Q: What surface of the target, a bacterial D-alanyl-D-alanine dipeptidase, does this 94-residue minibinder cover?

Target: MTIINIHAERLLQILLLSCFTVSTLSAATTSDPNMPTTGSDKTEQTKTLSAAAKAAGLIAVPDLIPALVLDIRYATSNNFTGRQVYPAPRCWLQAEVAERLVLVQAELKKQGLGLKVFDCYRPFSVQEQLWQLVPDERYVGKPVRDKNGNPLEGSRHNRGAAVDLSLIDLASGIELPMPTDYDDFSERAHRDYTGNLDAGVIANRARLAAVMEAHGFSGLATEWWHFDASGWERFALLDIALE

Starting binder: NDERNRGLTDRERRDRDEDELAQMIIMRYRISLHARKLLASDIGDEARELTRELVENAADAHDRFDAEPSDRDFALMKEYLEIAEQAVAIVRAR

Computed backbone of the complex, before any changes:
Amino acid sequence: MTIINIHAERLLQILLLSCFTVSTLSAATTSDPNMPTTGSDKTEQTKTLSAAAKAAGLIAVPDLIPALVLDIRYATSNNFTGRQVYPAPRCWLQAEVAERLVLVQAELKKQGLGLKVFDCYRPFSVQEQLWQLVPDERYVGKPVRDKNGNPLEGSRHNRGAAVDLSLIDLASGIELPMPTDYDDFSERAHRDYTGNLDAGVIANRARLAAVMEAHGFSGLATEWWHFDASGWERFALLDIALE
Amino acid sequence: NDERNRGLTDRERRDRDEDELAQMIIMRYRISLHARKLLASDIGDEARELTRELVENAADAHDRFDAEPSDRDFALMKEYLEIAEQAVAIVRAR
């Protein structure tokens, strides 16, 4: 029935043995030096916004929230596609939506917390790339074009009216524990999941939801990190390139 | 392969294979998330090497399934995900 590599089971054996012997030690290094970080990378110092993006009402959110921590997973290979699908780690939103996020960040700061953003505006053509790789509505909202080739259905991200985000502790810069990593598509990611979660994790999820909902956002039942801006219906589905 | 296709039309086979390929992609991604947590932990050099090997084995299972769907490779991916989940649980319990 199970056809498992002998080496895979050895991983568990080694970890169990070290658990038995490690109880006497307290000093340990914490970081993985082989894992690149993509959030807050400042190698690209200009926060450019194209004329088309401005005309569509988009703004670069770091211009309003300079302390915003970016971890734009689609600008890296660390996402469910395994590929970089954005050319740069941008967070653009409709101006009205970005202004609500300013209020969220300000309220969090009073608590020693801040926002960490995984995704903002997503071009419609990128939504089509995600669908081509994983054509399954459990994981990807199905993009549809009308007979003239114009976007008809897609993601609220394609409107610049949705954000995917988490909380960070401002003093340490460390993300608060959450039920799952970003884009974990299990039941554990659902906003109502309480199974085998620590009370602190449930509280962190609730705090994110409460502050976002207090400022004109609504959560998505299946994804604890995802919030739509109220009134998103009035913004068009856009296919403006991220630069 | 004959067993996996028993009683299915060609259309039903294609639909099942597409659905399972999407699941394979997601399972492989979740394995990579767990591996990232393991590699960020103090687990020792041999455990790090085996963690990287688990990621490679998941990639190989996905590639074989993509080329020729099989119940064997689907089951392997599920077992690799279960191992990754158990490994993280062991480290978390420290």
């Amino acid at each position: 029935m199970t056809i498992i590599n002998i080496h895979a089971e050895r991983l568990l054996q080694i970890l169990l043995l070290s658990c038995f012997t490690v109880s006497t030690l307290s000093a340990a290094t914490t970081s993985d030096p082989n894992m690149p970080t993509t959030g807050s990378d400042k190698t690209e110092q200009t926060k450019t916004l194209s004329a088309a993006a401005k005309a569509a009402g988009l703004i670069a959110v770091p211009d309003l929230i300079p302390a915003l921590v970016l971890d734009i997973r689609y600008a890296t290979s660390n996402n469910f596609t395994g590929r970089q699908v954005y050319p740069a780690p941008r967070c653009w939103l409709q101006a009205e939506v970005a202004e609500r996020l300013v209020l969220v960040q300000a309220e969090l700061k009073k608590q020693g917390l801040g926002l960490k953003v995984f995704d903002c505006y997503r071009p419609f053509s990128v939504q089509e790339q995600l669908w081509q790789l994983v054509p399954d509505e459990r994981y990807v909202g199905k993009p549809v074009r009308d007979k003239n080739g114009n976007p008809l259905e897609g993601s609220r991200h394609n409107r610049g009216a949705a954000v995917d985000l988490s909380l960070i502790d401002l003093a340490s810069g460390i993300e608060l524990p959450m039920p799952t990593d970003y884009d974990d598509f299990s039941e554990r990611a659902h906003r109502d999941y309480t199974g085998n979660l620590d009370a602190g994790v449930i509280a962190n999820r609730a705090r994110l939801a409460a502050v976002m909902e207090a400022h004109g956002f609504s959560g998505l039942a299946t994804e604890w990190w995802h919030f739509d801006a109220s009134g998103w219906e009035r913004f068009a589905l856009l296919d403006i390139a991220l630069e | 392969n004959d067993e996996r296709n028993r009683g299915l039309t060609d259309r039903e086979r294609r639909d099942r294979d597409e659905d399972e390929l999407a699941q394979m992609i997601i399972m492989r991604y979740r394995i990579s998330l767990h591996a990232r947590k393991l590699l960020a932990s103090d687990i020792g050099d041999e455990a790090r090497e085996l963690t990287r090997e688990l990621v490679e084995n998941a990639a190989d299972a996905h590639d074989r399934f993509d080329a020729e769907p099989s119940d064997r490779d689907f089951a392997l991916m599920k077992e690799y995900l279960e191992i990754a989940e158990q490994a993280v649980a062991i480290v978390r319990a420290r």

A: The binder's second and third helices lie along the target's leucine-rich N-terminal helix, while its first helix meets a patch around target F80, V134 and D181. Every structure and binding outcome here is computed, and none is measured.

Q: Binder K37 forms a salt bridge with target D181, and A87 grazes target L11, L12 and L15. What's the verdict on K37→H + A87→I?

A: Unfavorable: weaker predicted binding than the start. The pose shifts, and neither new side chain holds a contact. Lost salt bridges may contribute, but the two replacements can't be separated.

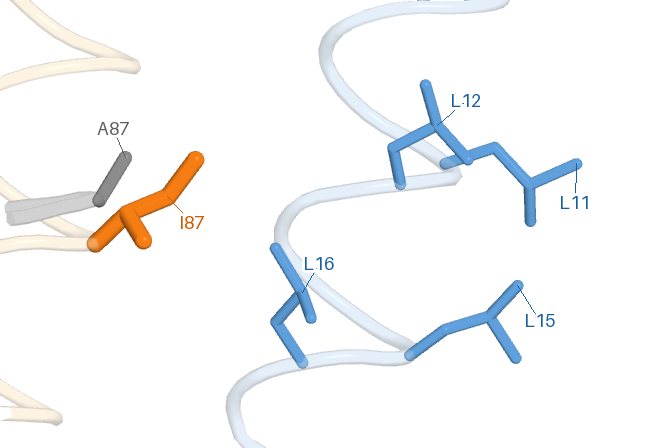
A87→I, with the old side chain gray, the new one orange, and target L11, L12, L15 and L16 blue. Dashes in these pictures mark polar contacts in a single prediction; the text counts only contacts that most of the models share.

Q: Binder L33 rests against target D181, while R52 has no steady partner. What happens with L33→M + R52→K?

A: Predicted binding is roughly unchanged. Neither new residue engages the target, and the first helix shifts toward target A106, K109 and K110, perhaps trading comparable contacts.

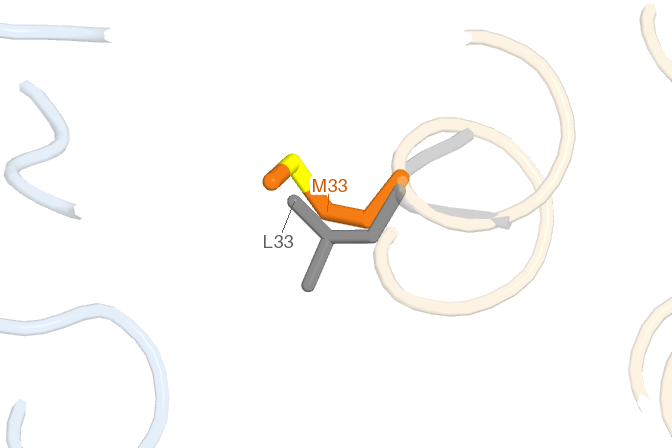
L33→M, with the old binder overlaid on the new pose and no target residue near enough to draw.

Q: Binder A40 brushes target S31, and R92 sits near the like-charged target R188. How would you describe the impact of A40→N + R92→W?

A: Negligible, most likely. N40 skims target D32 and W92 finds no partner, so removing the repulsion brings no evident gain in this pairing.

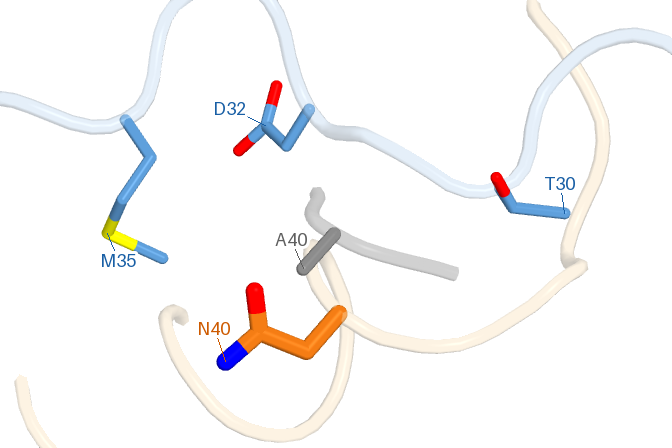
A40→N beside target T30, D32 and M35.

Q: Binder E18 has no lasting contact, and K37 pairs with target D181. After E18→T + K37→R, does binding go down?

A: No, it is predicted to rise sharply, and this mutant becomes the running best. T18 only grazes target P135, as R37 does target D181. Binder A22 and I26 now meet target V134, and R30 hydrogen-bonds to the target's D184 backbone. The helix may seat better, though neither replacement can take sole credit.

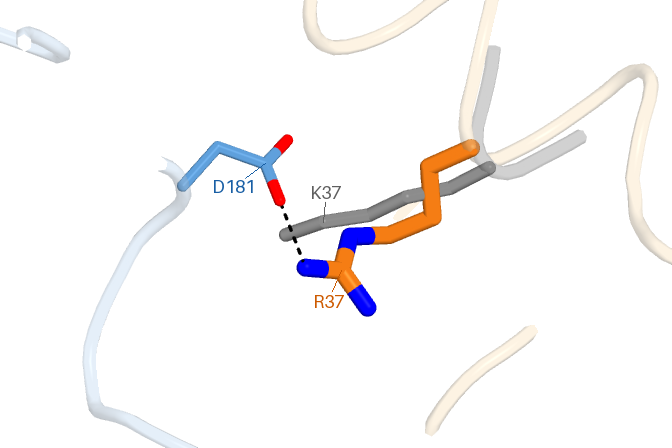
K37→R beside target D181.

Q: Binder Y29 lies against target N79, F80 and D183 and hydrogen-bonds to the Y182 backbone, while binder A40 is now free. Does Y29→R + A40→G help or hurt?

A: It hurts badly in the prediction. The pose shifts, leaving R29 against target L64. Losing the aromatic contacts could be costly, and glycine may also destabilize the helix.

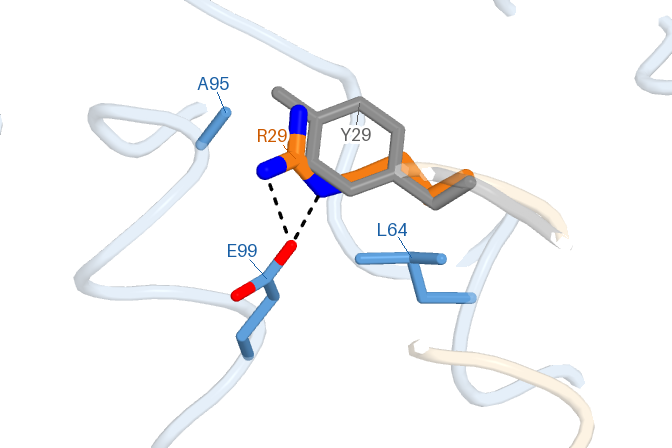
Y29→R near target L64, A95 and E99, with the old binder overlaid on the new pose.

Q: Binder E79 just reaches target T2 and I3. Would you expect E79→R to loosen the hold?

A: Yes, the modelled hold loosens. R79 leans on target I4 and forms a salt bridge with target E9, so the contacts don't explain the loss.

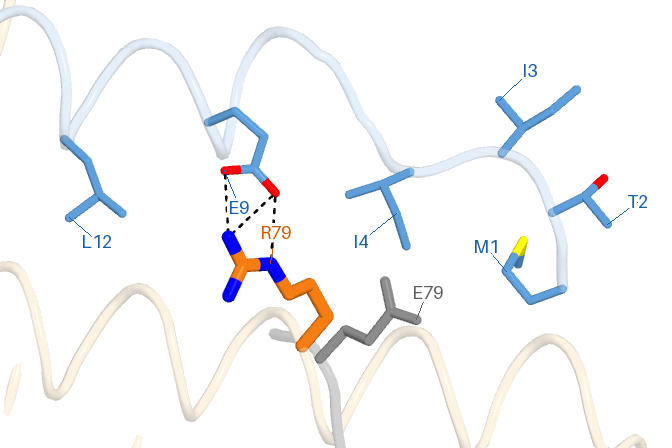
E79→R among target T2, I3, I4 and E9.

Q: Binder R36 presses against target N78 and hydrogen-bonds to it. What's the verdict on R36→D?

A: Very unfavorable: far weaker predicted binding. No reliable pose emerges. The short aspartate probably can't supply the contact that supports this arrangement.

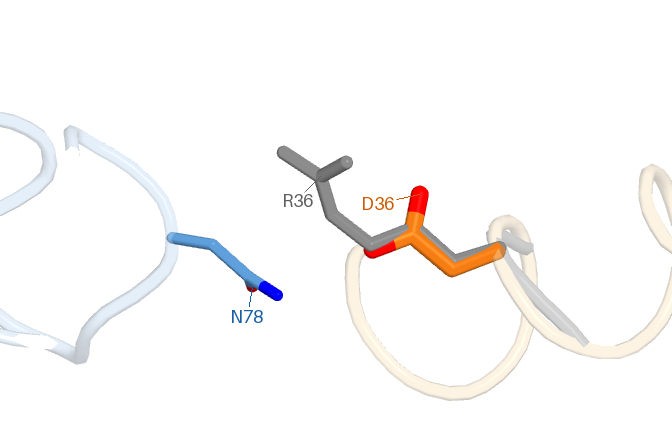
R36→D near target N78, with the mutant overlaid on the earlier pose.

Q: Binder I25 touches target L133 and V134, and R36 still holds target N78. What happens with I25→T + R36→D?

A: Predicted binding improves, making this the running best. The first helix relocates: T25 meets target L64 and V102, T18 meets target A106, and D36 has no steady partner. Since R36→D alone does badly, threonine seems to favor a placement that no longer needs the arginine.

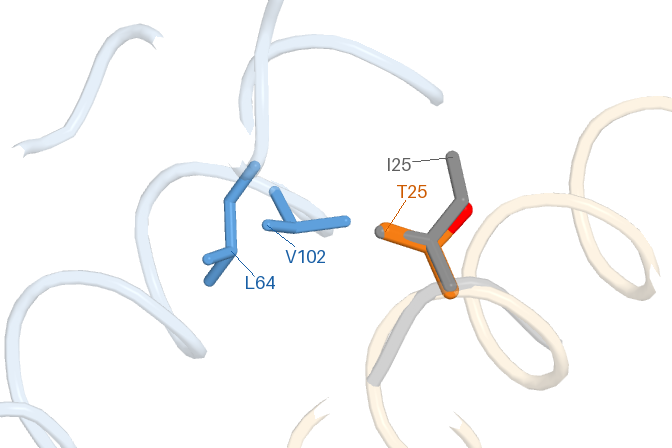
I25→T beside target L64 and V102, with the old binder overlaid on the new pose.

Q: Binder Y80 rests on target I4. What is the impact of Y80→F?

A: Most likely negligible. F80 keeps that contact, suggesting the hydroxyl is dispensable.

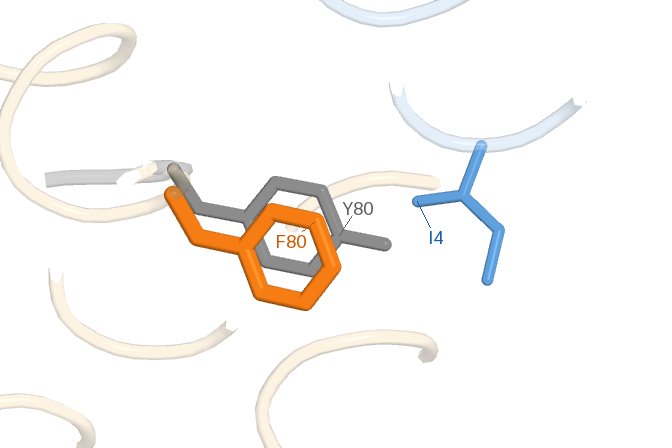
Y80→F beside target I4.

Q: Binder T25 sits against target L64 and V102. After T25→L, does binding go down?

A: Yes, steeply, by the prediction. The pose moves, and L25 only brushes target L64. In this placement, the spot seems to suit a compact side chain better than a larger, greasier one.

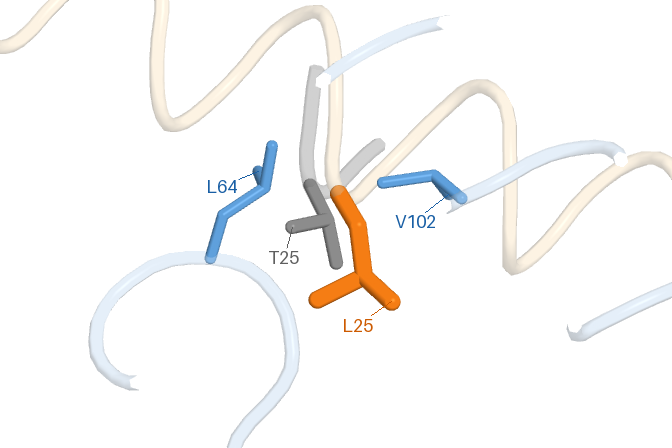
T25→L beside target L64 and V102.

Q: Binder E46 pairs with target R10 and touches I14, while binder A87 skims the target's leucines. Does E46→D + A87→V help or hurt?

A: Neither, as modelled. V87 settles on target L15, but D46 loses its partners, and binder I43 and L50 lose contacts as the pose shifts. Gain and losses may cancel.

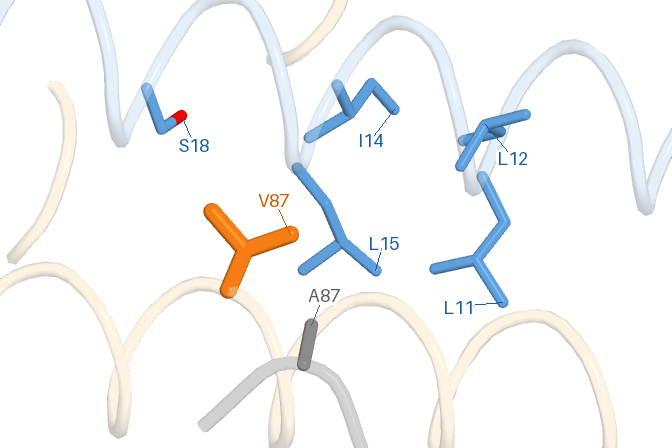
A87→V among target L11, L12, I14 and L15.

Q: Binder T51 grazes target L11, and L76 has no steady contact. Would T51→M + L76→I loosen the hold?

A: No, the predicted hold is about the same. Binder R94 reaches target C19 in a shifted pose, but M51 still only grazes and I76 stays free, so both look peripheral.

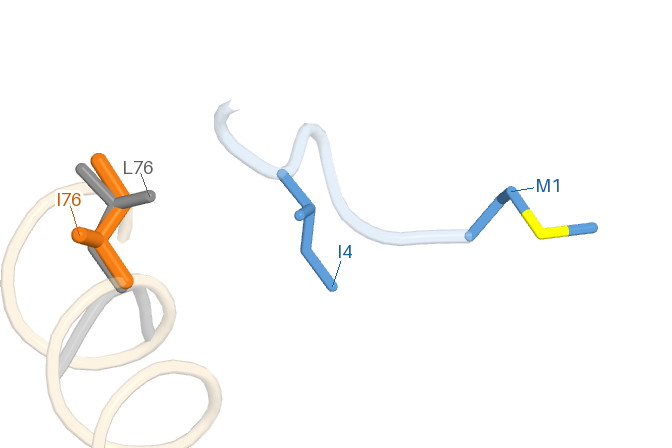
L76→I near target M1 and I4.

Q: Binder Y29 now lies against target I59 and L64. What's the verdict on Y29→L?

A: Favorable: stronger predicted binding, and this becomes the running best. L29 keeps target L64, and binder D36 gains a salt bridge with target K54. The smaller hydrophobic side chain may let the helix shift into a better fit.

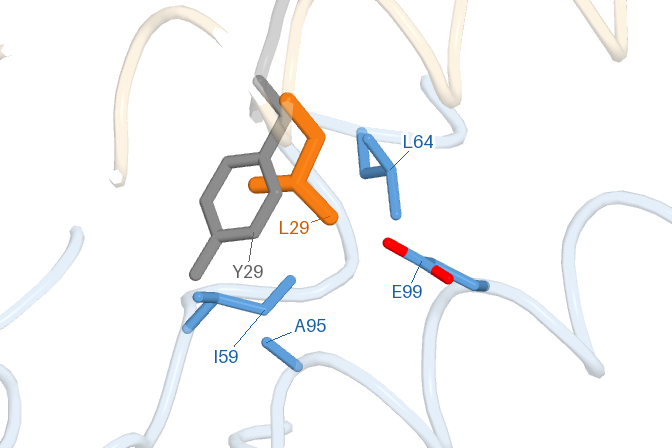
Y29→L among target I59, L64, A95 and E99.

Q: Binder I26 nestles against target E99, V102 and L103, and binder L50 against target R10 and L11. What happens with I26→Q + L50→F?

A: Predicted binding gets much weaker, with no trustworthy pose. Polar glutamine may suit its hydrophobic neighbors poorly, or phenylalanine may crowd the target helix, or both.

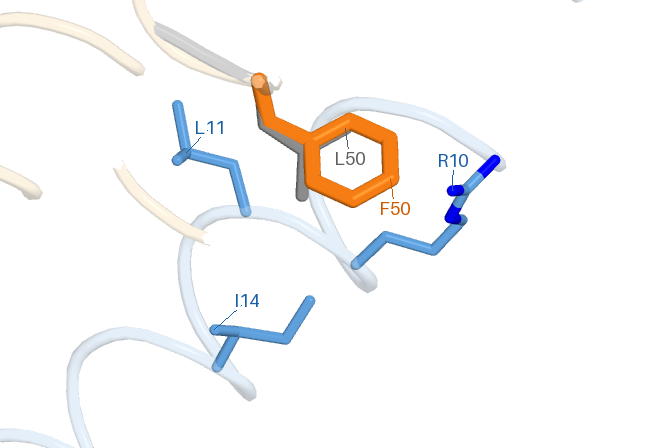
L50→F near target R10, L11 and I14, with the mutant overlaid on the earlier pose.

Q: Binder L76 lightly touches target I4, and R94 rests on target C19. How would you describe L76→K + R94→Q?

A: Its effect is probably negligible. The pose shifts and K76 is free, while Q94 keeps target C19, a contact that apparently needs no charge.

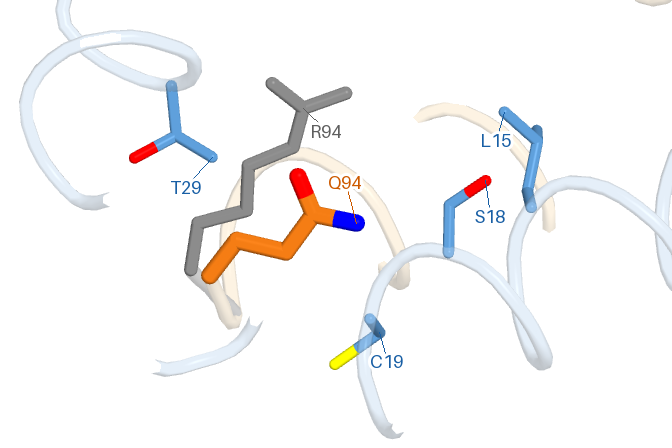
R94→Q near target L15, S18 and C19, with the old binder overlaid on the new pose.

Q: Binder R11 brushes target K110, and T18 meets target A106 and K109. After R11→D + T18→F, does binding drop?

A: No, it is expected to stay level. D11 has no partner, and F18 lies along target K109 and K110, perhaps exchanging one modest contact for another.

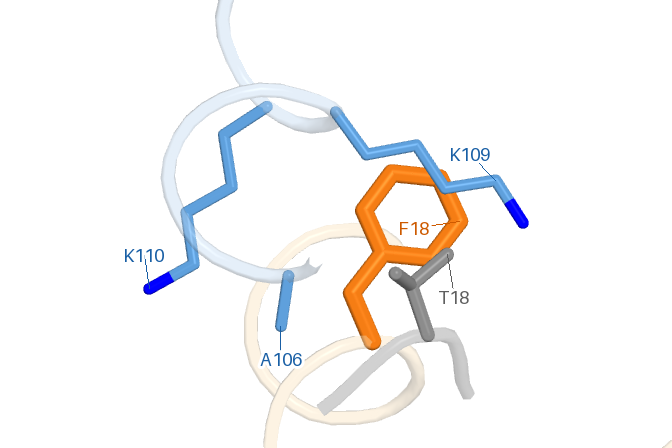
T18→F beside target A106, K109 and K110.

Q: Binder A59 has no lasting contact, and E79 now leans on target I4. Does A59→D + E79→R help or hurt?

A: Neither, in the prediction. D59 stays free, and R79 swaps target I4 for a salt bridge with target E9. Again that bridge comes with no gain, possibly because water competes for the charges.

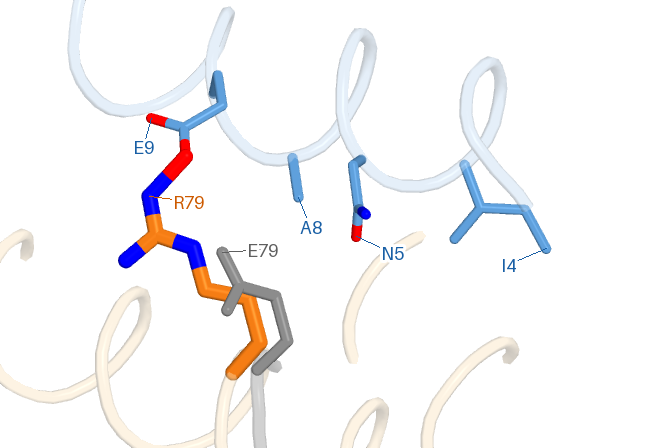
E79→R near target I4, N5, A8 and E9.

Q: Binder L38 makes no steady contact. Would you expect L38→F to loosen the hold?

A: No, the computed hold is essentially unchanged. The pose shifts, but F38 also lacks a partner, which probably explains the indifference.

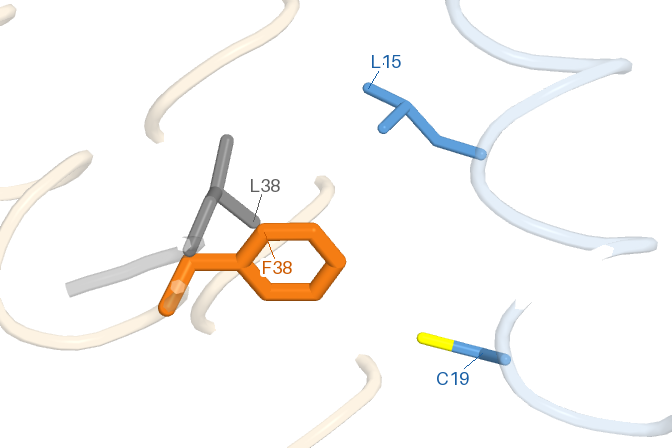
L38→F near target L15 and C19.

Q: Which mutant is best overall?

A: The one carrying E18→T + I25→T + Y29→L + R36→D + K37→R, predicted to bind far better than the start.

Its sequence: NDERNRGLTDRERRDRDTDELAQMTIMRLRISLHADRLLASDIGDEARELTRELVENAADAHDRFDAEPSDRDFALMKEYLEIAEQAVAIVRAR

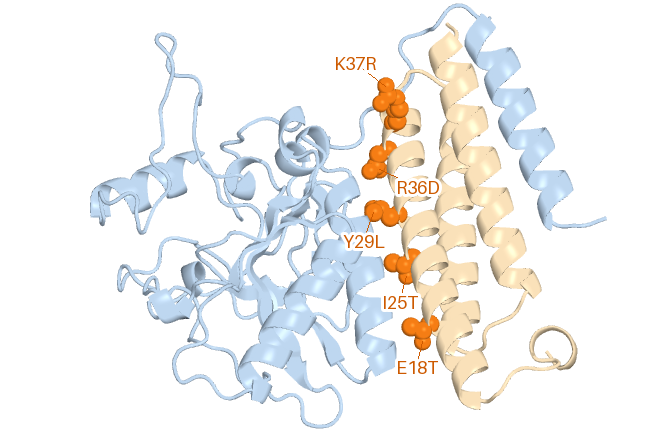
The whole final complex, with the target pale blue, the binder pale orange, and side chains that differ from the start as orange spheres.

Q: What does this target want from a binder?

A: The predictions favor covering two hydrophobic patches. On one, compact T25 and aliphatic I26 and L29 in the binder fit against target L64, V102 and L103. Salt bridges border them: binder D19 with target K110, binder R30 with target E99, and binder D36 with target K54. On the other, the binder's aliphatic I43, L50, I83, I90 and V91 cover the target's N-terminal helix from A8 to L16, while binder E53 hydrogen-bonds to target H7.

In this arrangement, the predictions disfavor leucine at binder position 25 and the pair I26→Q + L50→F, and they prefer leucine to tyrosine at 29. Aspartate at 36 fares well only alongside T25. Extra bulk at the periphery, or an arginine reaching for target E9, brings no predicted gain.